# Design review: an antibody Fv against a bacterial acyl dehydratase

Target, a bacterial acyl dehydratase or one domain of it: MGAKQIYFEDVNVGDEVPSMVKNPTRAQLFMYSAITWNVHRIHYDRDYAKLEEHPDVLVHGPLQGAFLGQYMTDWIGPEGTLKKIVWSNRERSFADEPYIMKGRIKDKRSEKGVNMVDCEIWGENKDGEHLALGSATVVLPSRGK

Starting Fv: VH: QVQLVQSGAEVKKPGSSVKVSCKASGGIFRIYELSWVRQAPGQGLEWMGWIILVPRKTNYAQKFQGRVIITADESSNTAYMELNSLKSEDTAVYYCAKRPDDPQSLDGSPDPGGLDIWGQGTMVTVSS VL: DIVLTQTPLSLPVSLGDQASISCRSSQSLRKYGGDNRLHWYLQKPGQSPKLLIYKGSNRVSGVPDRFSGSGSGTDFTLKISRVEAEDLGVYFCSQDLRNQPPTFGAGTKLELK

Predicted structure:
């Protein structure tokens, strides 16, 4: 539940960002393909995915990025802003398997009244293999305003 | 463009240690995967290990486990390889090299593979 | 560990010749999606290795089309359709299946007759 607001004063370098888990289903991947016009059958057609030697249908690359983006925006709360996010895909992710996101605070700084926090972020599967690696910059409010 | 620039040649005595640096520029260092590879004179290439920074993790070849330490300093965009208890057979050129990024995979596939950017190499000579 | 065996170890050529270099793996290098995790490098004298071909057959941007890679599974070939002076050096194959240590072939020296 991402209703809670965190403030610049609430985080310290080295703190872990609370984990978030996504559990994409084949139906969700099908719908994502439909709304993004990504028609590659490996994302929603299990028989075709197996023909291409995948064990199941694959989570889209951009959807993995969207998961990481949501991870940040849910964590920072409604008054926070996701200023920058970059990621690199490392392993395939599949339907009906958990996409586990984790993060750590790497830096915090305040410049001209803008409170920025840099995070390292990543996705793991259930076996601890890295699905994606990334970095994000978020802007957080101060309690005193 | 990404570049990797390594520290200069070193001459070492047996039993000592060497620490080779690899400074990166032109990309986002914290998401790199960097490998260290060595090449003894007249011989082939030998992988020593890699490091990733997010999360911080290393993986070492069995042959070097216990003698090699790979680190990185994000503030200076520099990776390091330290090889301890040097022997004459450790005389080699040591390279740092970067795995290609997977910048825009629509299908979520793994990166292209291989090592696409190499440092210029650092000659380490171990002589008594 | 996966052993990569290159043949020949030395390949004397004249400029303009076609050249062919083989790399045989002790295990299949095939991974999800039919990817063949076999890569080719050229190392010119006094230089670092340079990636030419990744995943069996894909040329790196800027690599001339006279270079081609083929093969799958355990048997791979690098071909140069017309050798130029800048192509001379040592060619290495390499694998990076990721579930075990990456390894390199012993190299093939492409040299003038």
């Amino acid at each position: 539940m991402g209703a809670k607001q965190i403030y610049f004063e609430d985080v310290n370098v080295g703190d872990e960002v609370p984990s978030m888990v996504k559990n994409p289903t084949r139906a969700q991947l099908f719908m994502y393909s439909a709304i993004t016009w990504n028609v590659h059958r490996i994302h929603y057609d299990r028989d075709y995915a197996k023909l291409e030697e995948h064990p199941d249908v694959l989570v889209h690359g951009p959807l993995q990025g969207a998961f990481l983006g949501q991870y940040m925006t849910d964590w920072i709360g409604p008054e926070g802003t996701l200023k920058k996010i970059v990621w690199s895909n490392r392993e395939r992710s599949f339907a009906d398997e958990p996409y586990i996101m984790k993060g750590r605070i790497k830096d915090k700084r305040s410049e001209k009244g803008v409170n920025m926090v840099d995070c390292e972020i990543w996705g793991e599967n259930k076996d601890g293999e890295h699905l994606a690696l990334g970095s994000a910059t978020v802007v957080l409010p101060s309690r005193g305003k | 463009q990404v570049q990797l620039v390594q520290s200069g040649a070193e001459v070492k005595k047996p039993g000592s240690s060497v620490k080779v640096s690899c400074k990166a520029s032109g990309g986002i260092f914290r998401i790199y995967e960097l490998s260290w590879v060595r090449q003894a004179p007249g011989q082939g290439l030998e992988w020593m290990g890699w490091i990733i920074l997010v999360p911080r993790k290393t993986n070492y070849a069995q042959k070097f486990q216990g003698r090699v330490i790979i680190t990185a300093d994000e503030s200076s965009n520099t990776a390091y390889m330290e090889l301890n208890s040097l022997k004459s057979e450790d005389t080699a050129v040591y390279y740092c090299a970067k795995r290609p990024d997977d910048p825009q995979s629509l299908d979520g596939s793994p990166d292209p593979g291989g090592l696409d950017i190499w440092g210029q190499g650092t000659m380490v000579t171990v002589s008594s | 560990d996966i052993v990569l065996t290159q043949t020949p170890l030395s390949l004397p050529v004249s400029l303009g010749d076609q050249a062919s270099i083989s790399c045989r793996s002790s295990q299949s290098l095939r991974k999800y999606g039919g990817d063949n995790r076999l890569h080719w490098y050229l190392q010119k004298p006094g230089q670092s290795p340079k990636l030419l071909i990744y995943k069996g057959s894909n040329r790196v941007s800027g690599v001339p089309d006279r270079f081609s890679g083929s093969g799958s599974g355990t048997d791979f070939t690098l071909k140069i359709s017309r050798v130029e002076a800048e192509d001379l050096g040592v060619y290495f194959c390499s694998q990076d299946l990721r579930n075990q240590p990456p390894t390199f072939g012993a190299g093939t020296k492409l040299e003038l007759k």

The site spanned target strands around V86–N89 and E120–S135, a charged loop at R90–R92 and a helix at G61–P62. The heavy chain initially covered the strands and reached the helix, while light CDR-L1 formed salt bridges with target E53, E91 and R92.

Binder residues are labelled heavy or light and numbered sequentially along each chain. Every structure and outcome here comes from computation, not measurement.

## 1. Heavy D111Y

Heavy D111, in CDR-H3, only grazed target R90. The D111Y variant was predicted to engage the target less strongly than the starting design did. No reliable pose emerged to explain why.

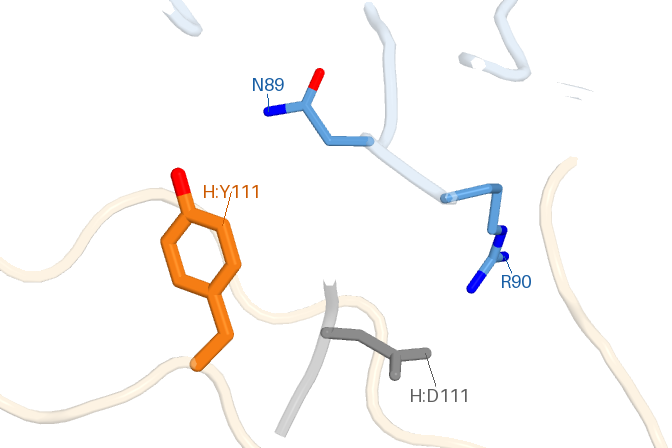
Heavy D111Y laid onto the earlier pose near target N89 and R90, with the old side chain gray, the new one orange and target residues blue. In every panel, a dashed line is a polar contact in that particular model; the text follows the consensus of the predictions, so the two can differ.

## 2. Heavy V54L/S109K, light Y32K

Heavy V54 rested against target E120 and I121, heavy S109 brushed R92, and light Y32 lay against P55 and R92. Bearing these substitutions, the binder was predicted to bind less strongly. Its placement was uncertain, though two new lysines near target R92 might have caused repulsion.

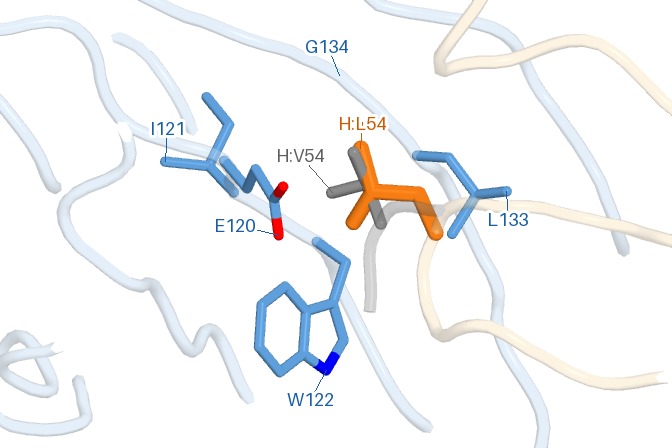
Heavy V54L beside target E120, I121, W122 and L133.

## 3. Heavy I31F/S105N/G108T, light Y32D

Heavy I31, in CDR-H1, contacted target G134 and made a backbone hydrogen bond to R90. Heavy S105 and G108 skimmed the region around target G61, and light Y32 met P55 and R92. With these substitutions present, the binder's hold was expected to loosen. No dependable pose resulted; the enlarged heavy-chain residues may have lacked room.

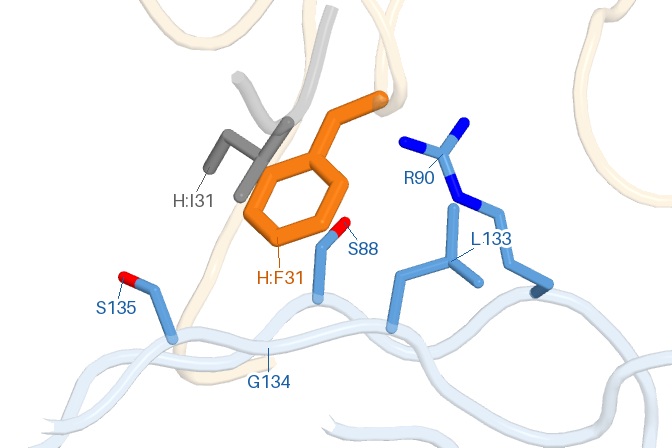
Heavy I31F beside target S88, R90, L133 and G134.

## 4. Heavy I31L/D102N, light R30L

Heavy I31 sat against target G134, heavy D102 lightly touched S88 and N89, and light R30 formed a salt bridge with E53. This variant was predicted to engage the target less strongly than the starting design did. The model could not place it firmly. Leucine cannot replace arginine in a salt bridge, which offered one possible cause.

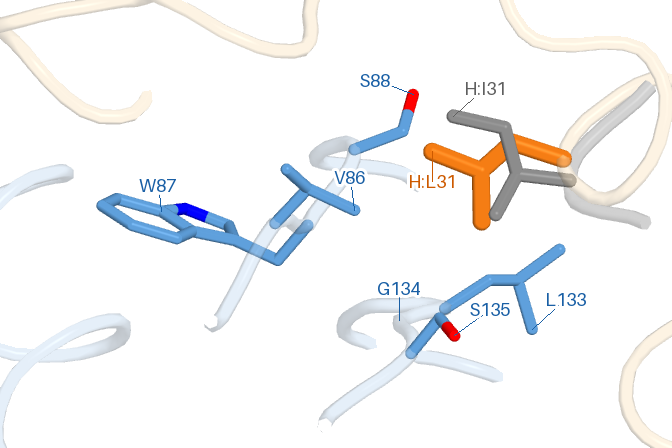
Heavy I31L beside target V86–S88 and L133–S135.

## 5. Heavy Q104F/S105G/P112S, light K31H

In CDR-H3, heavy Q104 and P112 had no lasting target contact, and S105 grazed target G61, P62 and N89. Light K31 formed a salt bridge with target E91. Bearing these substitutions, the binder was predicted to bind more strongly, and all were carried forward.

Heavy F104 now lay against target P62, while G105 still made only glancing contact and S112 none. Light H31 both pressed against target E91 and hydrogen-bonded to it. An aromatic ring on proline plausibly added nonpolar contact, but no substitution was tested alone.

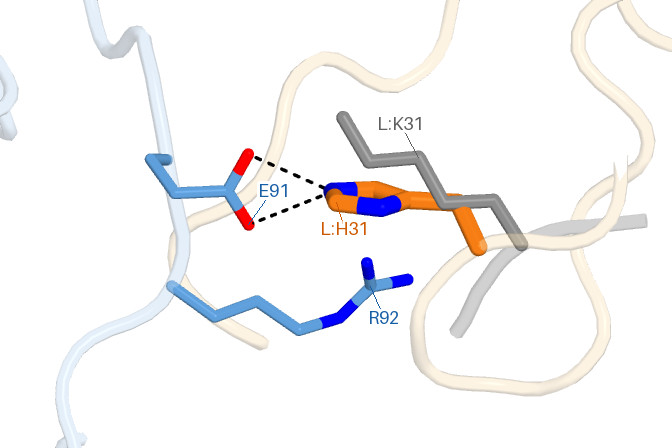
Light K31H beside target E91 and R92.

## 6. Heavy I31Y/P55L/F104Y/L106F

Heavy I31 contacted target G134 and R90, P55 in CDR-H2 rested on W122 and H130, F104 met P62, and L106 shared a backbone hydrogen bond with G61. With these substitutions present, the hold was expected to loosen greatly. No trustworthy pose was found. Each replacement was larger, so crowding was possible.

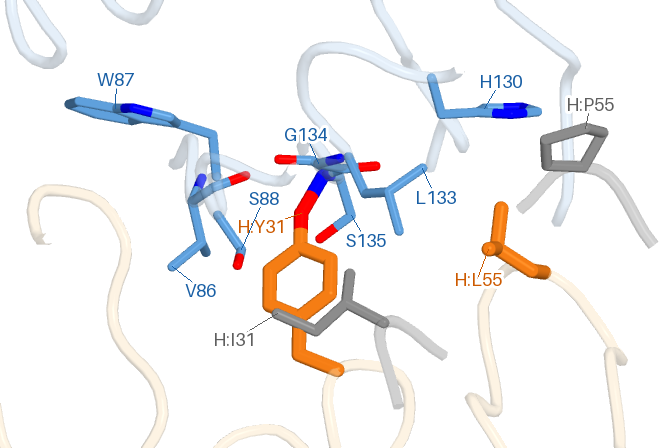
Heavy I31Y and P55L near target V86–S88, H130 and L133–S135.

## 7. Heavy I31L/G108E, light R30L/R98S

Heavy I31 lay on target G134, and heavy G108 skimmed G61, Q64, N89, E91 and R92. Light R30 and R98 formed salt bridges with target E53 and E129, respectively. This variant was predicted to engage the target far less strongly than the best design so far did. Its pose was unresolved, but removing both arginines and adding a glutamate near target E91 may have spoiled the charge match.

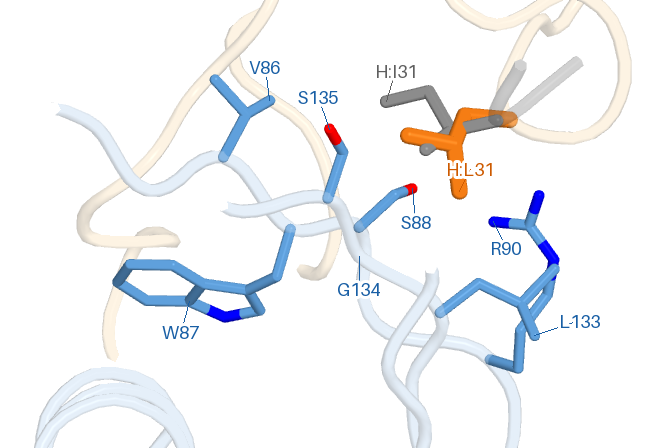
Heavy I31L near target V86–S88, R90 and L133–S135.

## 8. Heavy I31L

Heavy I31 again started with its target G134 contact and backbone hydrogen bond to R90. Bearing I31L alone, the binder was predicted to bind more strongly, and this became the best design so far.

Leucine kept both interactions and also reached target V86 and L133, although heavy I52 lost contact with L133. Branching farther from the backbone probably suited this hydrophobic patch. The setback in variant 7, and perhaps in variant 4, therefore pointed to the accompanying substitutions; both included light R30L.

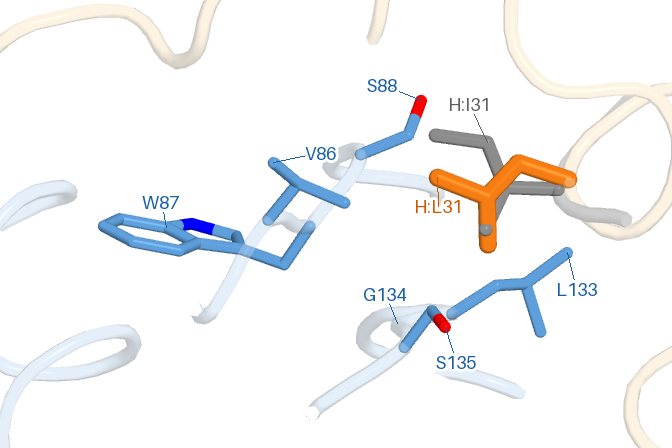
Heavy I31L among target V86, W87, S88, L133 and G134.

## 9. Heavy E33Y/R99L, light Y32K/R98N

Heavy E33 grazed target R90, and heavy R99 sat near that same positive charge. Light Y32 contacted target P55, E91, R92 and F94, while light R98 bonded to E91 and the R90 backbone. With these substitutions present, the hold was expected to loosen sharply.

The pose shifted. Heavy L99 and light N98 had no steady contacts, heavy Y33 brushed target N89 and R90, and light K32 met H40 and E52 instead. Relieving the repulsion at R90 apparently could not offset losing the light chain's grip on that loop.

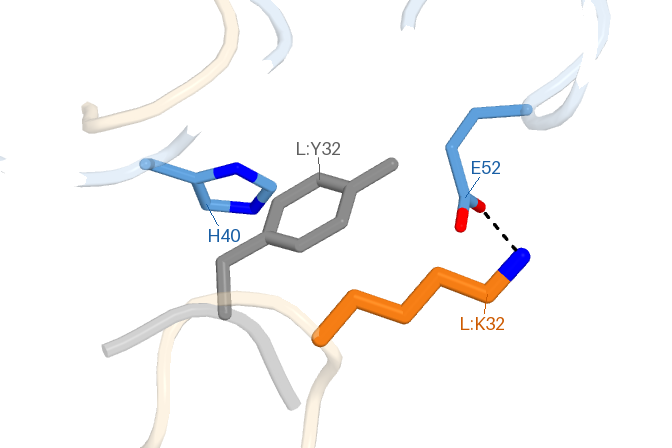
Light Y32K near target H40 and E52, with the old binder laid onto the new pose.

## 10. Heavy D102R/L106I, light H31F

Heavy D102 brushed target S88, heavy L106 contacted P62 and the G61 backbone, and light H31 hydrogen-bonded to E91. This variant was predicted to engage the target far less strongly than the best design so far did. No credible pose emerged. Phenylalanine cannot supply histidine's hydrogen bond, and the charge reversal may also have cost something.

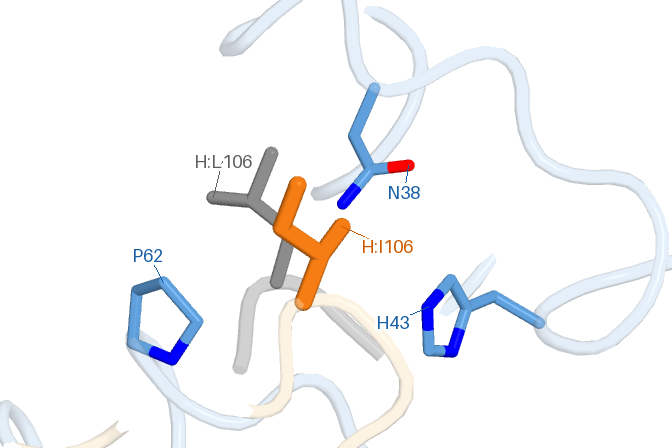
Heavy L106I near target N38, H43 and P62.

## 11. Heavy F104Y/S109N/P110S

Heavy F104 nestled against target G61, P62, W87 and N89. Heavy S109 grazed target N89 and R92, and P110 rested on R90 and R92. Bearing these substitutions, the binder was predicted to bind much less strongly.

Heavy Y104 met target E91 instead, N109 only brushed R92, and S110 lost contact. Light H31 also let go of target E91. The added hydroxyl may have suited phenylalanine's niche poorly, though losing the proline could matter as much.

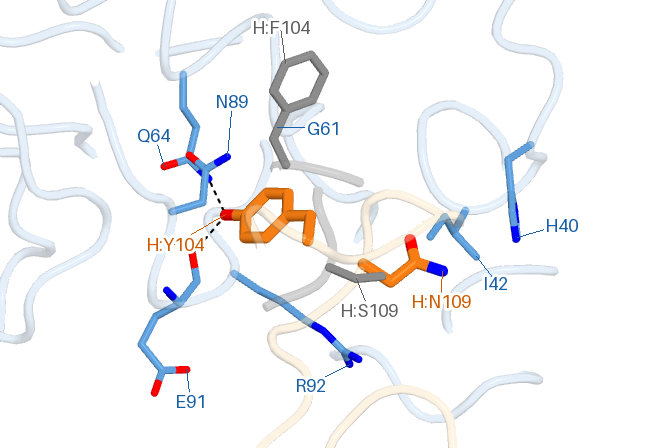
Heavy F104Y and S109N near target G61, N89, E91 and R92, with the old binder laid onto the new pose.

## 12. Heavy P55L

Heavy P55 rested on target W122 and H130. With P55L present, the hold was expected to loosen. Leucine kept both contacts and added target L133, and heavy R56 gained a salt bridge with E120, while heavy V54 traded W122 for L133. These contacts did not readily explain the decline.

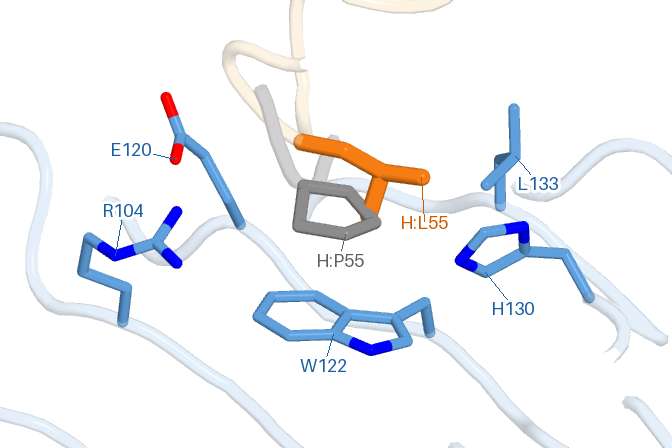
Heavy P55L beside target E120, W122, H130 and L133.

## 13. Heavy P55L/D111Y/S112R

Heavy P55 lay against target W122 and H130, whereas heavy D111 and S112 had no lasting contacts. This variant was predicted to engage the target more strongly than the best design so far did, and all its substitutions were carried forward.

The pose shifted. Heavy L55 covered target W122, H130 and L133, Y111 leaned on E91, and R112 made no steady contact. Heavy I52 regained target L133, while heavy L31 gained S88 but lost its hydrogen bond to R90. P55L had fared worse alone, as had D111Y in the starting design, so the gain may have depended on the combination or on S112R, which was never isolated.

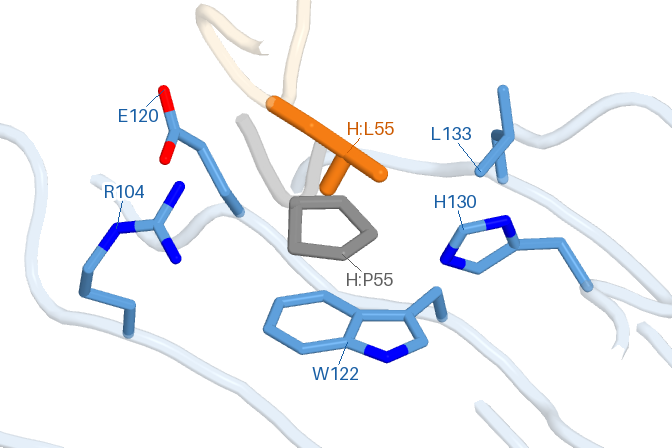
Heavy P55L near target R104, E120, W122, H130 and L133.

## 14. Light G34T

Light G34, in CDR-L1, had no steady target contact. Bearing G34T, the binder was predicted to bind with about unchanged strength, so the substitution was not kept. Threonine also stayed clear of the target, which likely explained the tolerance, although light Y32 gained a hydrogen bond to target N125.

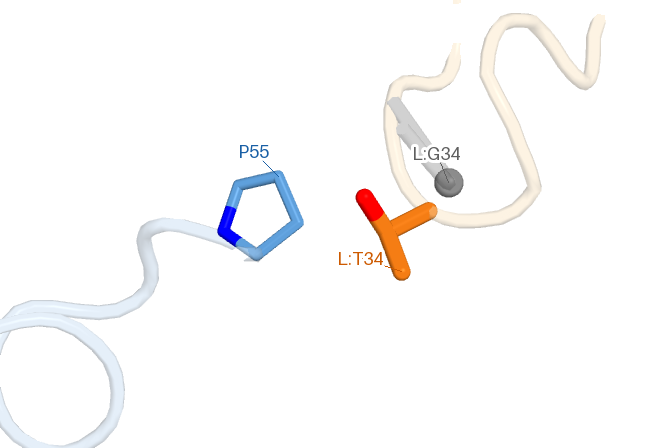
Light G34T near target P55.

## 15. Heavy E33Y/V54Y/F104M

Heavy E33 now formed a salt bridge with target R90, and V54 contacted E120 and L133. Heavy F104 lay against target V86 and W87, with a backbone hydrogen bond to W87. With these substitutions present, the hold was expected to loosen greatly. No convincing pose remained. Losing the salt bridge, crowding the strands or removing the ring could each have contributed.

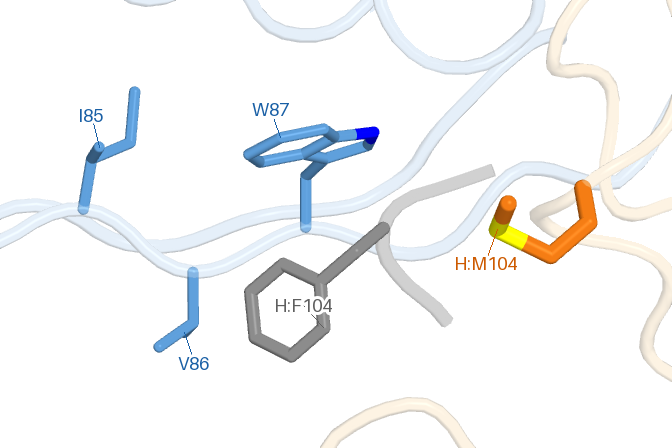
Heavy F104M laid onto the earlier pose near target I85, V86 and W87.

## 16. Light Y32N

Light Y32 rested against target F94 and E97. The Y32N variant was predicted to engage the target about as strongly as the best design so far did, and it was not kept. Asparagine merely brushed target D127. Light R98 gained a salt bridge with target E129, while heavy R56 lost one with E120. The ring seemed dispensable in this pose.

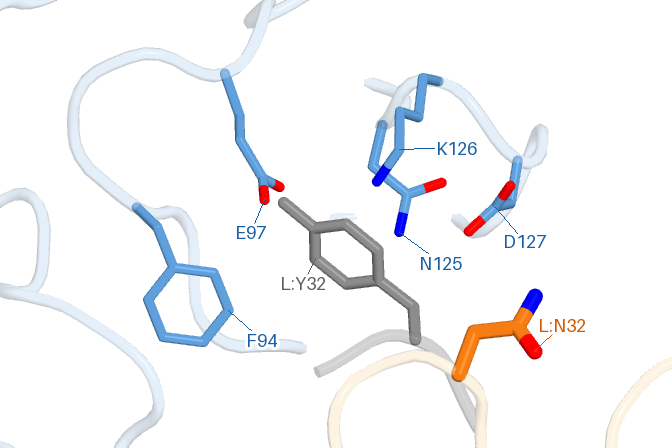
Light Y32N near target F94, E97 and D127.

## The overall best design

Variant 13 was the overall best, with a confidently modelled interface and far stronger predicted binding than the start. It carried heavy I31L/P55L/Q104F/S105G/D111Y/P112R and light K31H.

Final Fv: VH: QVQLVQSGAEVKKPGSSVKVSCKASGGIFRLYELSWVRQAPGQGLEWMGWIILVLRKTNYAQKFQGRVIITADESSNTAYMELNSLKSEDTAVYYCAKRPDDPFGLDGSPYRGGLDIWGQGTMVTVSS VL: DIVLTQTPLSLPVSLGDQASISCRSSQSLRHYGGDNRLHWYLQKPGQSPKLLIYKGSNRVSGVPDRFSGSGSGTDFTLKISRVEAEDLGVYFCSQDLRNQPPTFGAGTKLELK

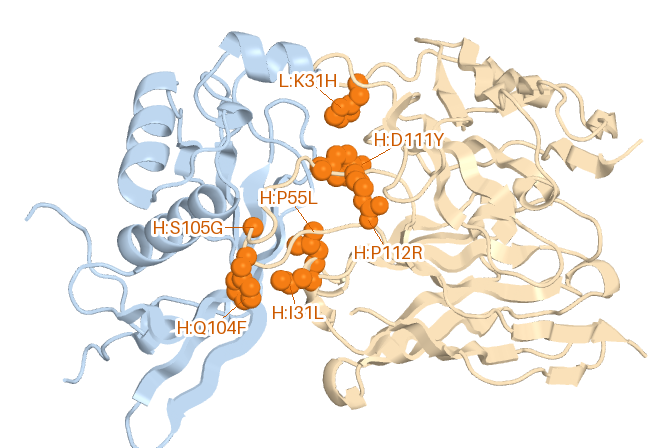
The final complex, with the target pale blue, the binder pale orange and side chains that differ from the start as orange spheres.

## What this target wants

The predictions favored aliphatic side chains over the target strands. Leucine at heavy 31 covered target V86–S88, L133 and G134, and was the only substitution to help on its own. Heavy I52, V54 and L55 gathered around target L133, though L55 was favored only alongside Y111 and R112.

In CDR-H3, the predictions favored phenylalanine at heavy 104, against target V86 and W87, with backbone hydrogen bonds from heavy 102 and 104 to the same strand. Around these contacts they favored complementary charge: heavy E33 with target R90, light D35 with R92, heavy E74 with K106, heavy R56 with E120, and heavy R99 and light R37 with E91. Light H31 supplied a hydrogen bond to target E129. Light 32 and 34 tolerated small polar residues in the final pose.

The predictions argued against aromatics at heavy 31, 33 or 54, replacing heavy F104, enlarging heavy G108, and removing light R30 or R98. Those warnings all came from combined substitutions, so none is established for a single position.